Scientist: The target is a DUF1893 domain-containing protein from Clostridia, possibly just one domain of it, and the binder is an 81-residue minibinder.

Target sequence: MNQMIELAKQKLSEGFSCVAARDGAVLAARSGRGIAPLLALYEETPELLRGASVADKVIGRAAATVLVMAGAREVYGEIMSVHGAEQLRAHGIACTFGTEVPRIDNRAKDGMCPMEQSSFTGETAEENYASLRAFIAARDARLAAAEKK

Starting binder: SKEFREVLEFLVKYSSKPKNAANILREAIGAKEFQEFFIEQLRERIKKGKVSKRLIQLLRISVENVEKPEKYKELLKLAES

Predicted starting complex, target first:
């Protein structure tokens, strides 16, 4: 039993949505919508995720792609999709979950659906991550243009 | 803009992945400014003789996935001539 994953899961129960723990400590605890906290951690401070035990409220294939790129050691999702679990296991990352679902429910924002779609298009985690980043850049460009009106 | 260039680079590089390229293109062309930028960049490459198989594929994806494909059809004919 990895003691760090239990420490990370405890922080989820306190209201955080994404928690990384390693070496006896919680290194990051974030709240936010969808993949945003995890993605920000990876892009801003990827070293906190490398070899870390990561607990997150919802892990689909897009989140799993980021966790693979980050080199996480072990992952827990309160909700985890079959596709997310497959991606993690295919890259040697141990995963557990509260509830496994066939796919990420659209009950979340539609932004998750298009991001999930982007995570299926490549043959490697790197290709899927590039696709995810391009989608975010396209959305940000579209939203920025709308604000100028 | 930085976002415009990032999206263009992805579309050129991954035109061999038509579903993914189409998904990204549809999101981006919701902005008229991106569409104008994109058309000008495609025209520039054709004008300079930089017509690769990826550019042709991207033009075909564009024709199939934009609401008003006429300018892309013109570029595609020019690129193939």

Where do they meet?

Colleague: On a mostly helical surface, where target A130, A134, A137, A138, A141 and F135 form a nonpolar patch bordered by polar and charged residues. Binder helices 1 and 2 lie across it. Every structure and binding outcome here is a computer prediction, with nothing measured.

Scientist: Call the best design so far the template, and compare each mutant with it. What does N20M, in binder helix 2, do?

Colleague: It is predicted to be strongly beneficial. N20 hydrogen-bonds to target T121 and S131. Methionine gives up those bonds, stays against T121 and reaches target G122 and E127. Its broader packing probably outweighs polar bonds that must compete with water. This mutant becomes the template.

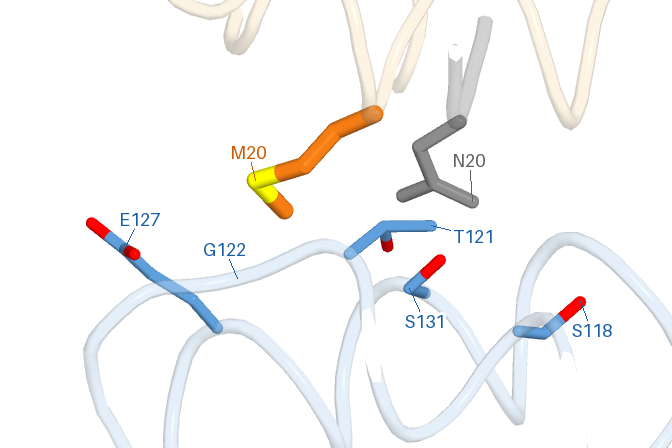
N20M, with the old side chain gray, the new one orange, and target S118, T121, G122, E127 and S131 blue. These views use one predicted model apiece and draw its polar contacts as dashes; the description keeps to bonds found in a majority of the models.

Scientist: What about I24E with E27Y, in the same helix?

Colleague: The pair is predicted to be severely deleterious. In the template, I24 rests on target A134 and F135, and E27 on F135 and A138. The mutant has no reliable placement. Burying a charge at position 24 is a plausible cause, but the tyrosine could contribute too.

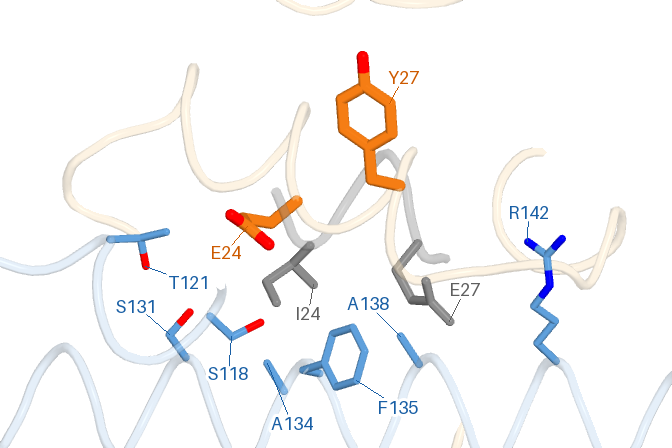
I24E and E27Y laid onto the template's pose, near target A134, F135, A138 and R142.

Scientist: And V7E, in helix 1?

Colleague: That is also predicted to be strongly deleterious. V7 sits against target A137 and A138, and with glutamate the binding arrangement becomes uncertain. Alanine methyl groups offer a carboxylate nothing in return for lost water, which likely explains it.

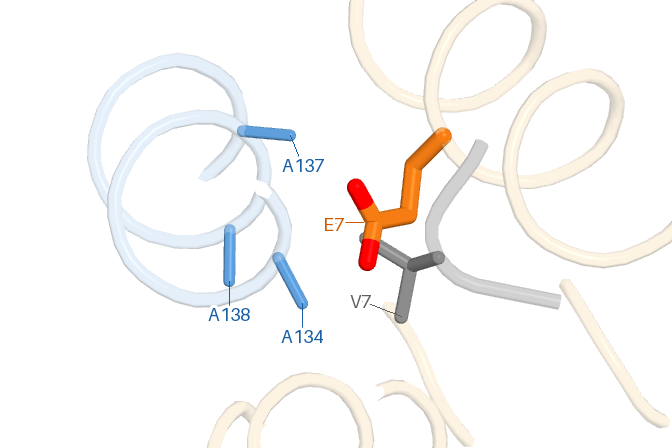
V7E beside target A134, A137 and A138.

Scientist: How does F10W fare, a turn further along?

Colleague: The predicted effect is highly deleterious. F10 covers target A130, S131 and A134, whereas tryptophan only grazes A130. Binder E6 and V7 also lose target A137, and binder Y14 loses A130. The larger ring seems to fit poorly and unseat its neighbors.

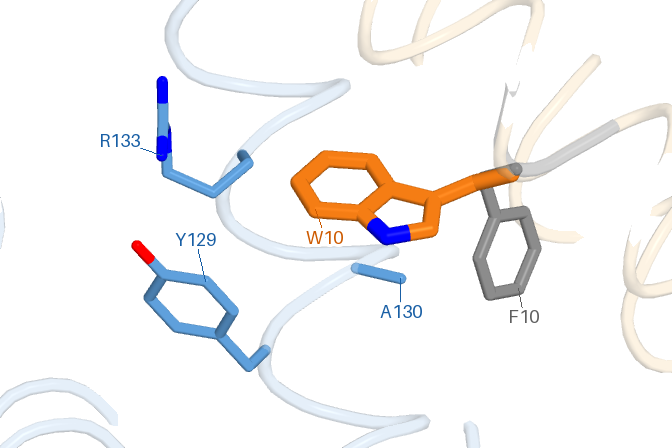
F10W, with the old binder laid onto the new pose, near target Y129, A130 and R133.

Scientist: Take F4L in helix 1 with K17R in the following loop.

Colleague: Together they are predicted to be neutral, so neither is kept. F4 leans on target A141, which the smaller leucine hardly reaches. Arginine preserves lysine's salt bridges to target E123 and E127 and adds packing against E123. Either both changes are minor or they offset each other.

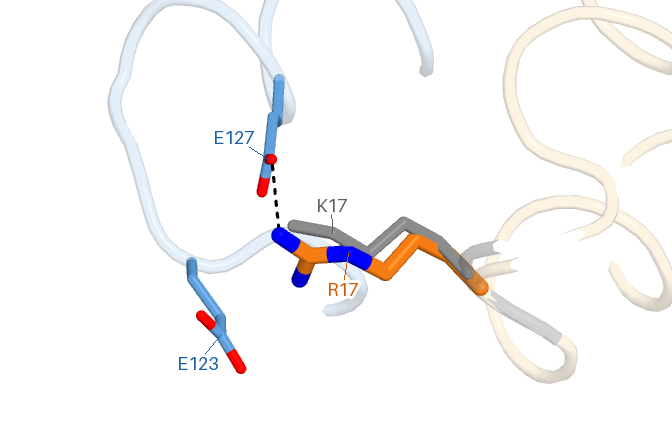
K17R with target E123 and E127.

Scientist: What of E3K in helix 1 with E33D in helix 3?

Colleague: Again the prediction is neutral, and the template stands. Binder position 3 keeps target A137 but lets go of A141. Shortening E33 removes its salt bridge to target K149, leaving a faint contact with A145. That bridge appears dispensable.

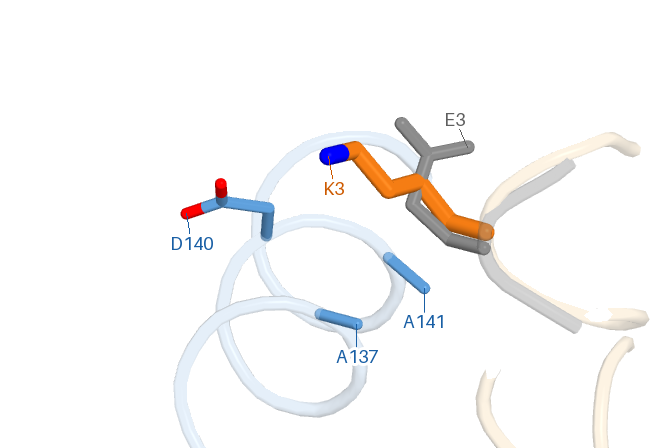
E3K near target A137, D140 and A141.

Scientist: And E3D alone?

Colleague: It is predicted to be neutral and isn't carried forward. Like glutamate, aspartate lies against target A137 and A141. Its negative charge comes close to target D140, apparently at little cost.

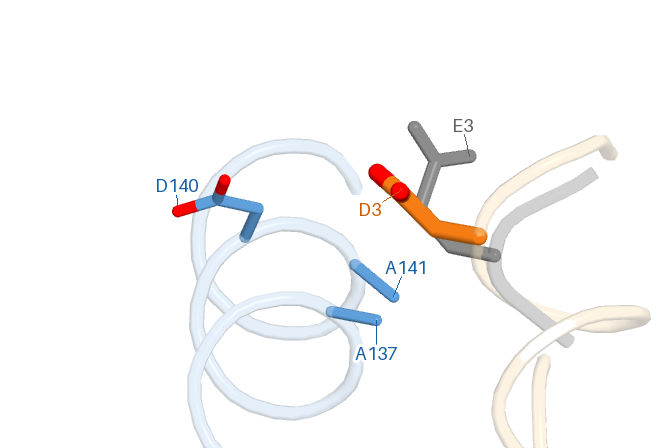
E3D alongside target A137, D140 and A141.

Scientist: What happens with F10L plus A31R, in the loop after helix 2?

Colleague: This mutant is predicted to be very deleterious. The template has F10 over target A130, S131 and A134, and A31 against target R142, but the mutant cannot be placed with confidence. Leucine may fit less well than the ring, or the new arginine may repel R142. The effects can't be separated.

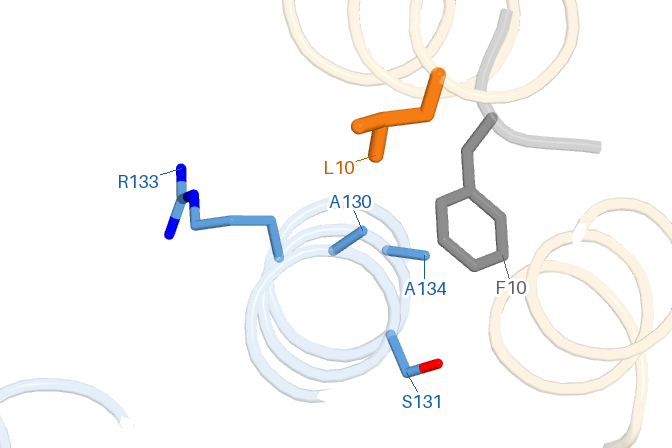
F10L with target A130, S131, R133 and A134.

Scientist: And F10R with I24L?

Colleague: A strongly deleterious result is predicted. Both original side chains meet target A134, and no dependable arrangement emerges for their replacements. Arginine brings charge to a largely nonpolar spot, while leucine branches differently from isoleucine, so either could be responsible.

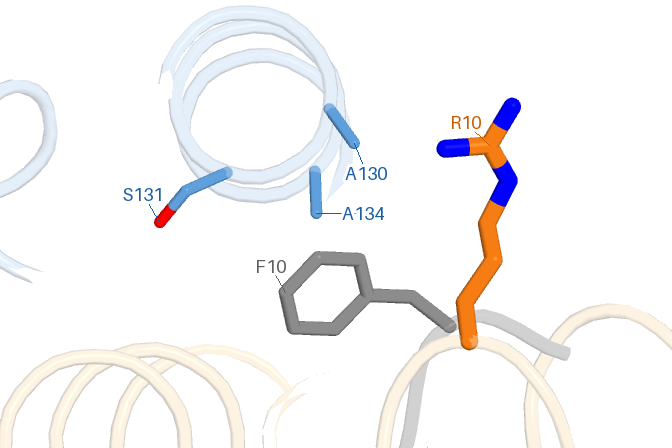
F10R laid onto the template's pose, by target A130, S131 and A134.

Scientist: What does I24Q do by itself?

Colleague: It is predicted to be severely deleterious. Isoleucine nestles against target A134 and F135, and with glutamine the binder's position is unresolved. Even an uncharged polar group does badly here, which suggests this spot needs a hydrophobic side chain.

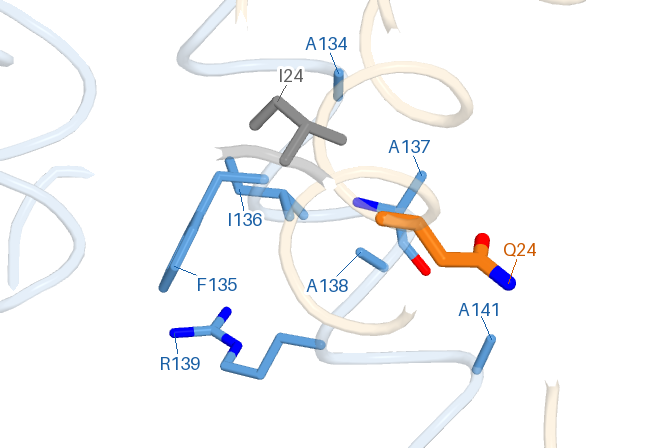
I24Q laid onto the template's pose, near target A134, F135 and A138.

Scientist: How about F10N together with E33K?

Colleague: They are predicted to be highly deleterious. Asparagine keeps target A134 but loses A130 and S131, and lysine trades the bridge to target K149 for no lasting contact. Elsewhere, binder V7, K17 and M20 lose target A137, E123 and G122 respectively, although M20 gains target S131 and binder E27 gains target R139. The interface seems to shift, and neither mutation can be blamed alone.

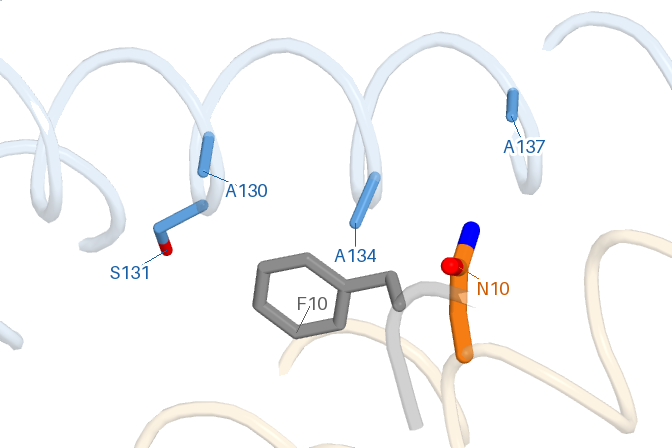
F10N beside target A130, S131, A134 and A137.

Scientist: What is the outcome for V7L?

Colleague: Neutral, in the prediction, so valine stays. Leucine retains target A137 and A138 and adds A134. Binder K17 and A31 gain packing on target E127 and A141 respectively, but binder E3 and F4 lose A141, and E6 loses A137. A larger hydrophobic residue seems to fit, with gains and losses balancing.

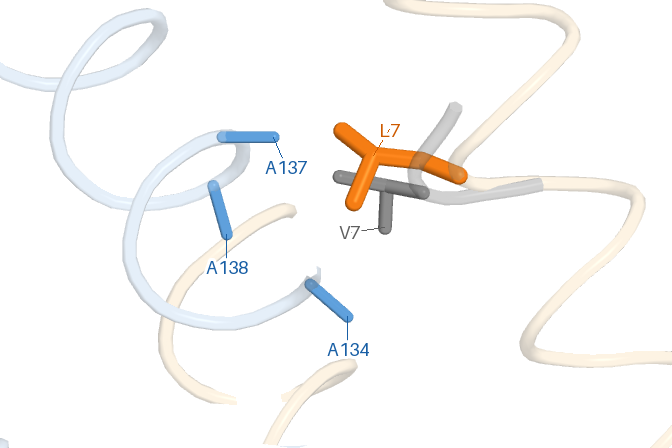
V7L with target A134, A137 and A138.

Scientist: And V7S combined with I24T?

Colleague: That combination is predicted to be strongly deleterious. V7 normally covers target A137 and A138, and I24 covers A134 and F135, but this mutant yields no trustworthy complex. Both replacements are smaller and carry hydroxyls, so they probably strip away nonpolar packing, in unknown shares.

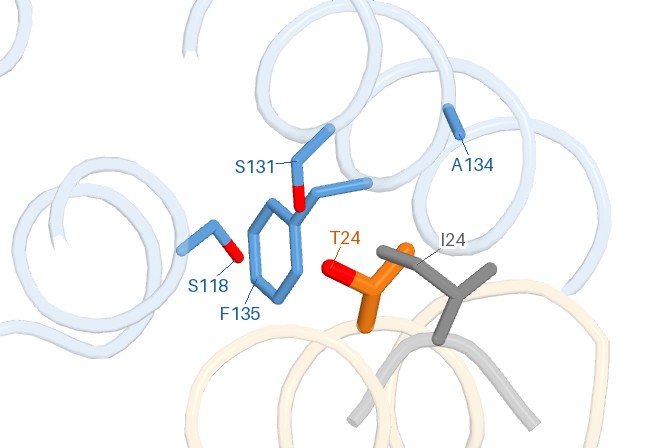
I24T laid onto the template's pose, near target S118, S131, A134 and F135.

Scientist: What about E33R?

Colleague: It is predicted to be deleterious, though less drastically. The salt bridge to target K149 disappears, and arginine just brushes target A145 and K148. Since the E33D mutant loses that bridge without harm, a likelier cause is positive charge near the target's lysines.

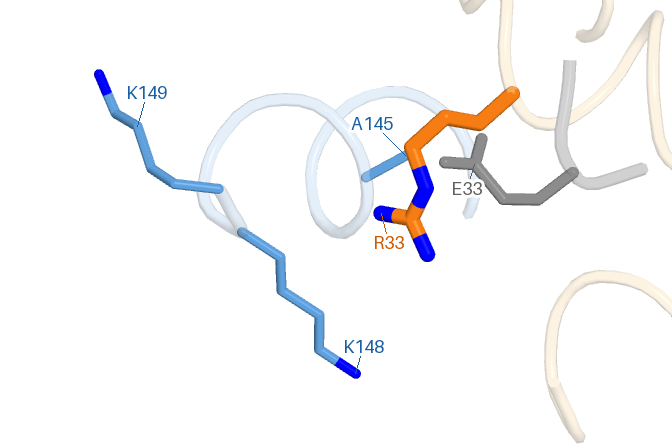
E33R near target A145, K148 and K149.

Scientist: How do E3N and N23F, in helices 1 and 2, fare together?

Colleague: The pair is predicted to be beneficial. N23 hydrogen-bonds to target S118 and touches T121. Phenylalanine forfeits the bond but spreads over target Q117, S118, T121 and F135, while binder K19 gains a hydrogen bond to the backbone of target F120. Position 3 keeps target A137 and loses A141. The ring's wider packing is a plausible explanation, but neither mutation is tested alone. Both join M20 in the template.

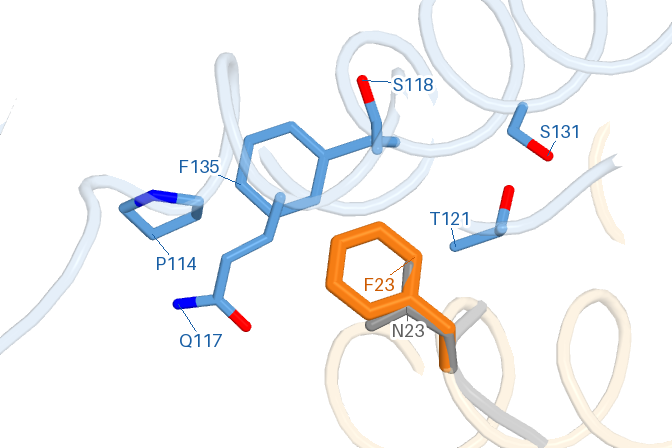
N23F among target P114, Q117, S118, T121, S131 and F135.

Scientist: What about R5E in helix 1 with K71V in helix 5?

Colleague: They are predicted to be neutral and aren't retained. Neither position holds a contact with the target before or after, which fits the lack of effect despite the change in charge.

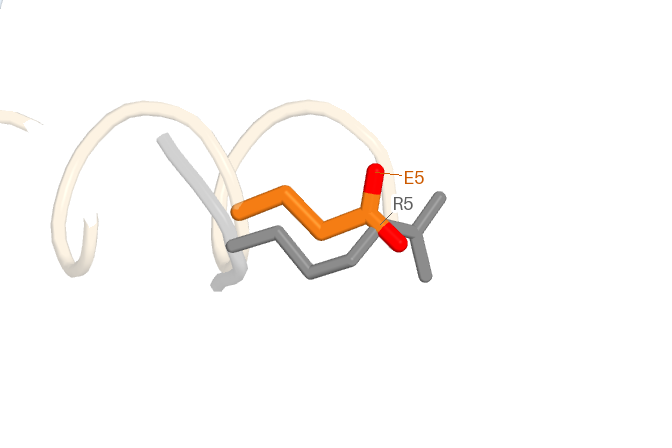
R5E, with no target residue close enough to be drawn.

Scientist: And F10T with A21V, the latter in helix 2?

Colleague: The predicted effect is neutral, leaving the template unchanged. Threonine keeps target A130 and A134 but not S131, and position 21 makes no stable target contact either way. Binder Y14 gains target E127, binder F23 gains S131, and binder I24 loses target F135. So a ring at position 10 isn't always required. Threonine's shape, V21 or the newer template may compensate, but the contacts don't settle which.

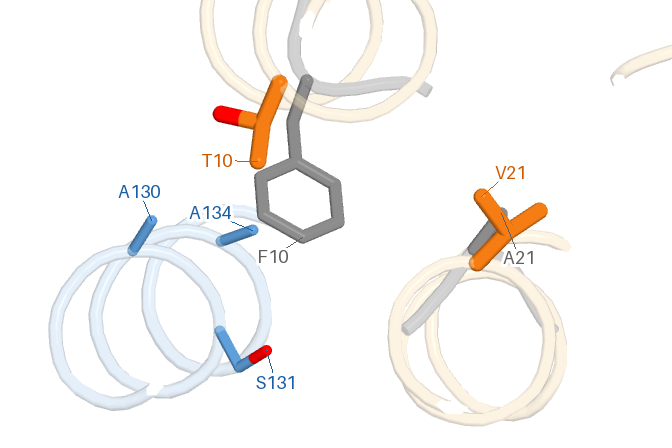
F10T and A21V with target A130, S131 and A134.

Scientist: What does E33Q do?

Colleague: It is predicted to be neutral, so glutamate remains. In this template E33 only skims target A145, and glutamine settles more closely against it without evident gain. The negative charge seems unnecessary here.

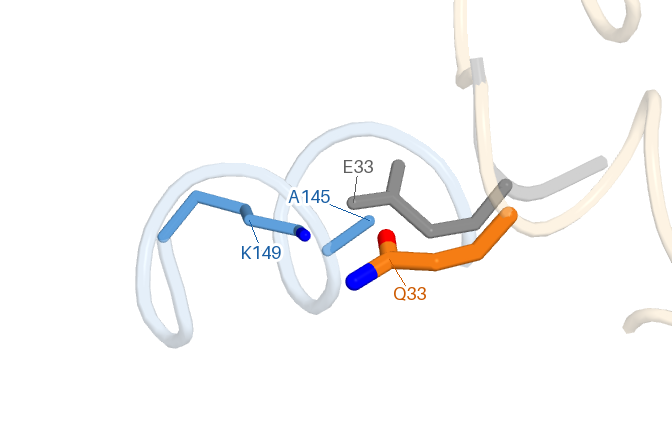
E33Q near target A145 and K149.

Scientist: Which design comes out best overall?

Colleague: The one carrying E3N, N20M and N23F. It is predicted to bind far better than the starting design, with a confidently modelled interface.

Final binder: SKNFREVLEFLVKYSSKPKMAAFILREAIGAKEFQEFFIEQLRERIKKGKVSKRLIQLLRISVENVEKPEKYKELLKLAES

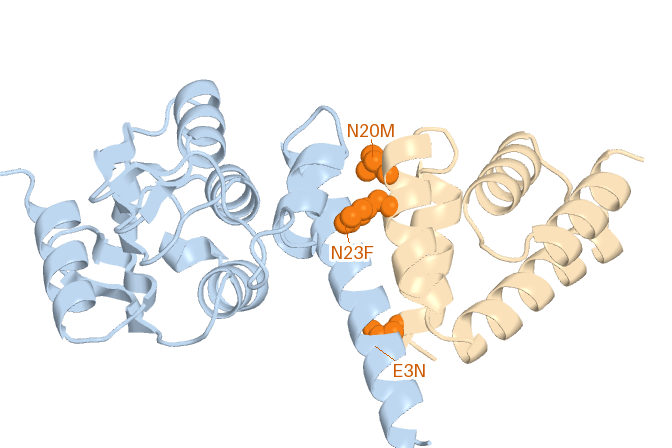
The final complex, with the target pale blue, the binder pale orange, and the side chains changed by E3N, N20M and N23F as orange spheres.

Scientist: So what does this target want from a binder?

Colleague: The predictions favor a hydrophobic center, with valine or leucine at binder position 7 against target A137 and A138, and isoleucine at 24 against A134 and F135. Beside it, they favor methionine at 20, reaching target T121, G122 and E127, and phenylalanine at 23 over S118 and F135, though that is seen only alongside E3N. Phenylalanine at 10 suits target A130 and A134, with threonine tolerated in one combination. Lysine or arginine at 17 complements target E123 and E127, while position 3 is permissive.

They argue against charge at binder position 7, polar side chains at 24, tryptophan at 10, and positive charge at 33 near the target's lysines.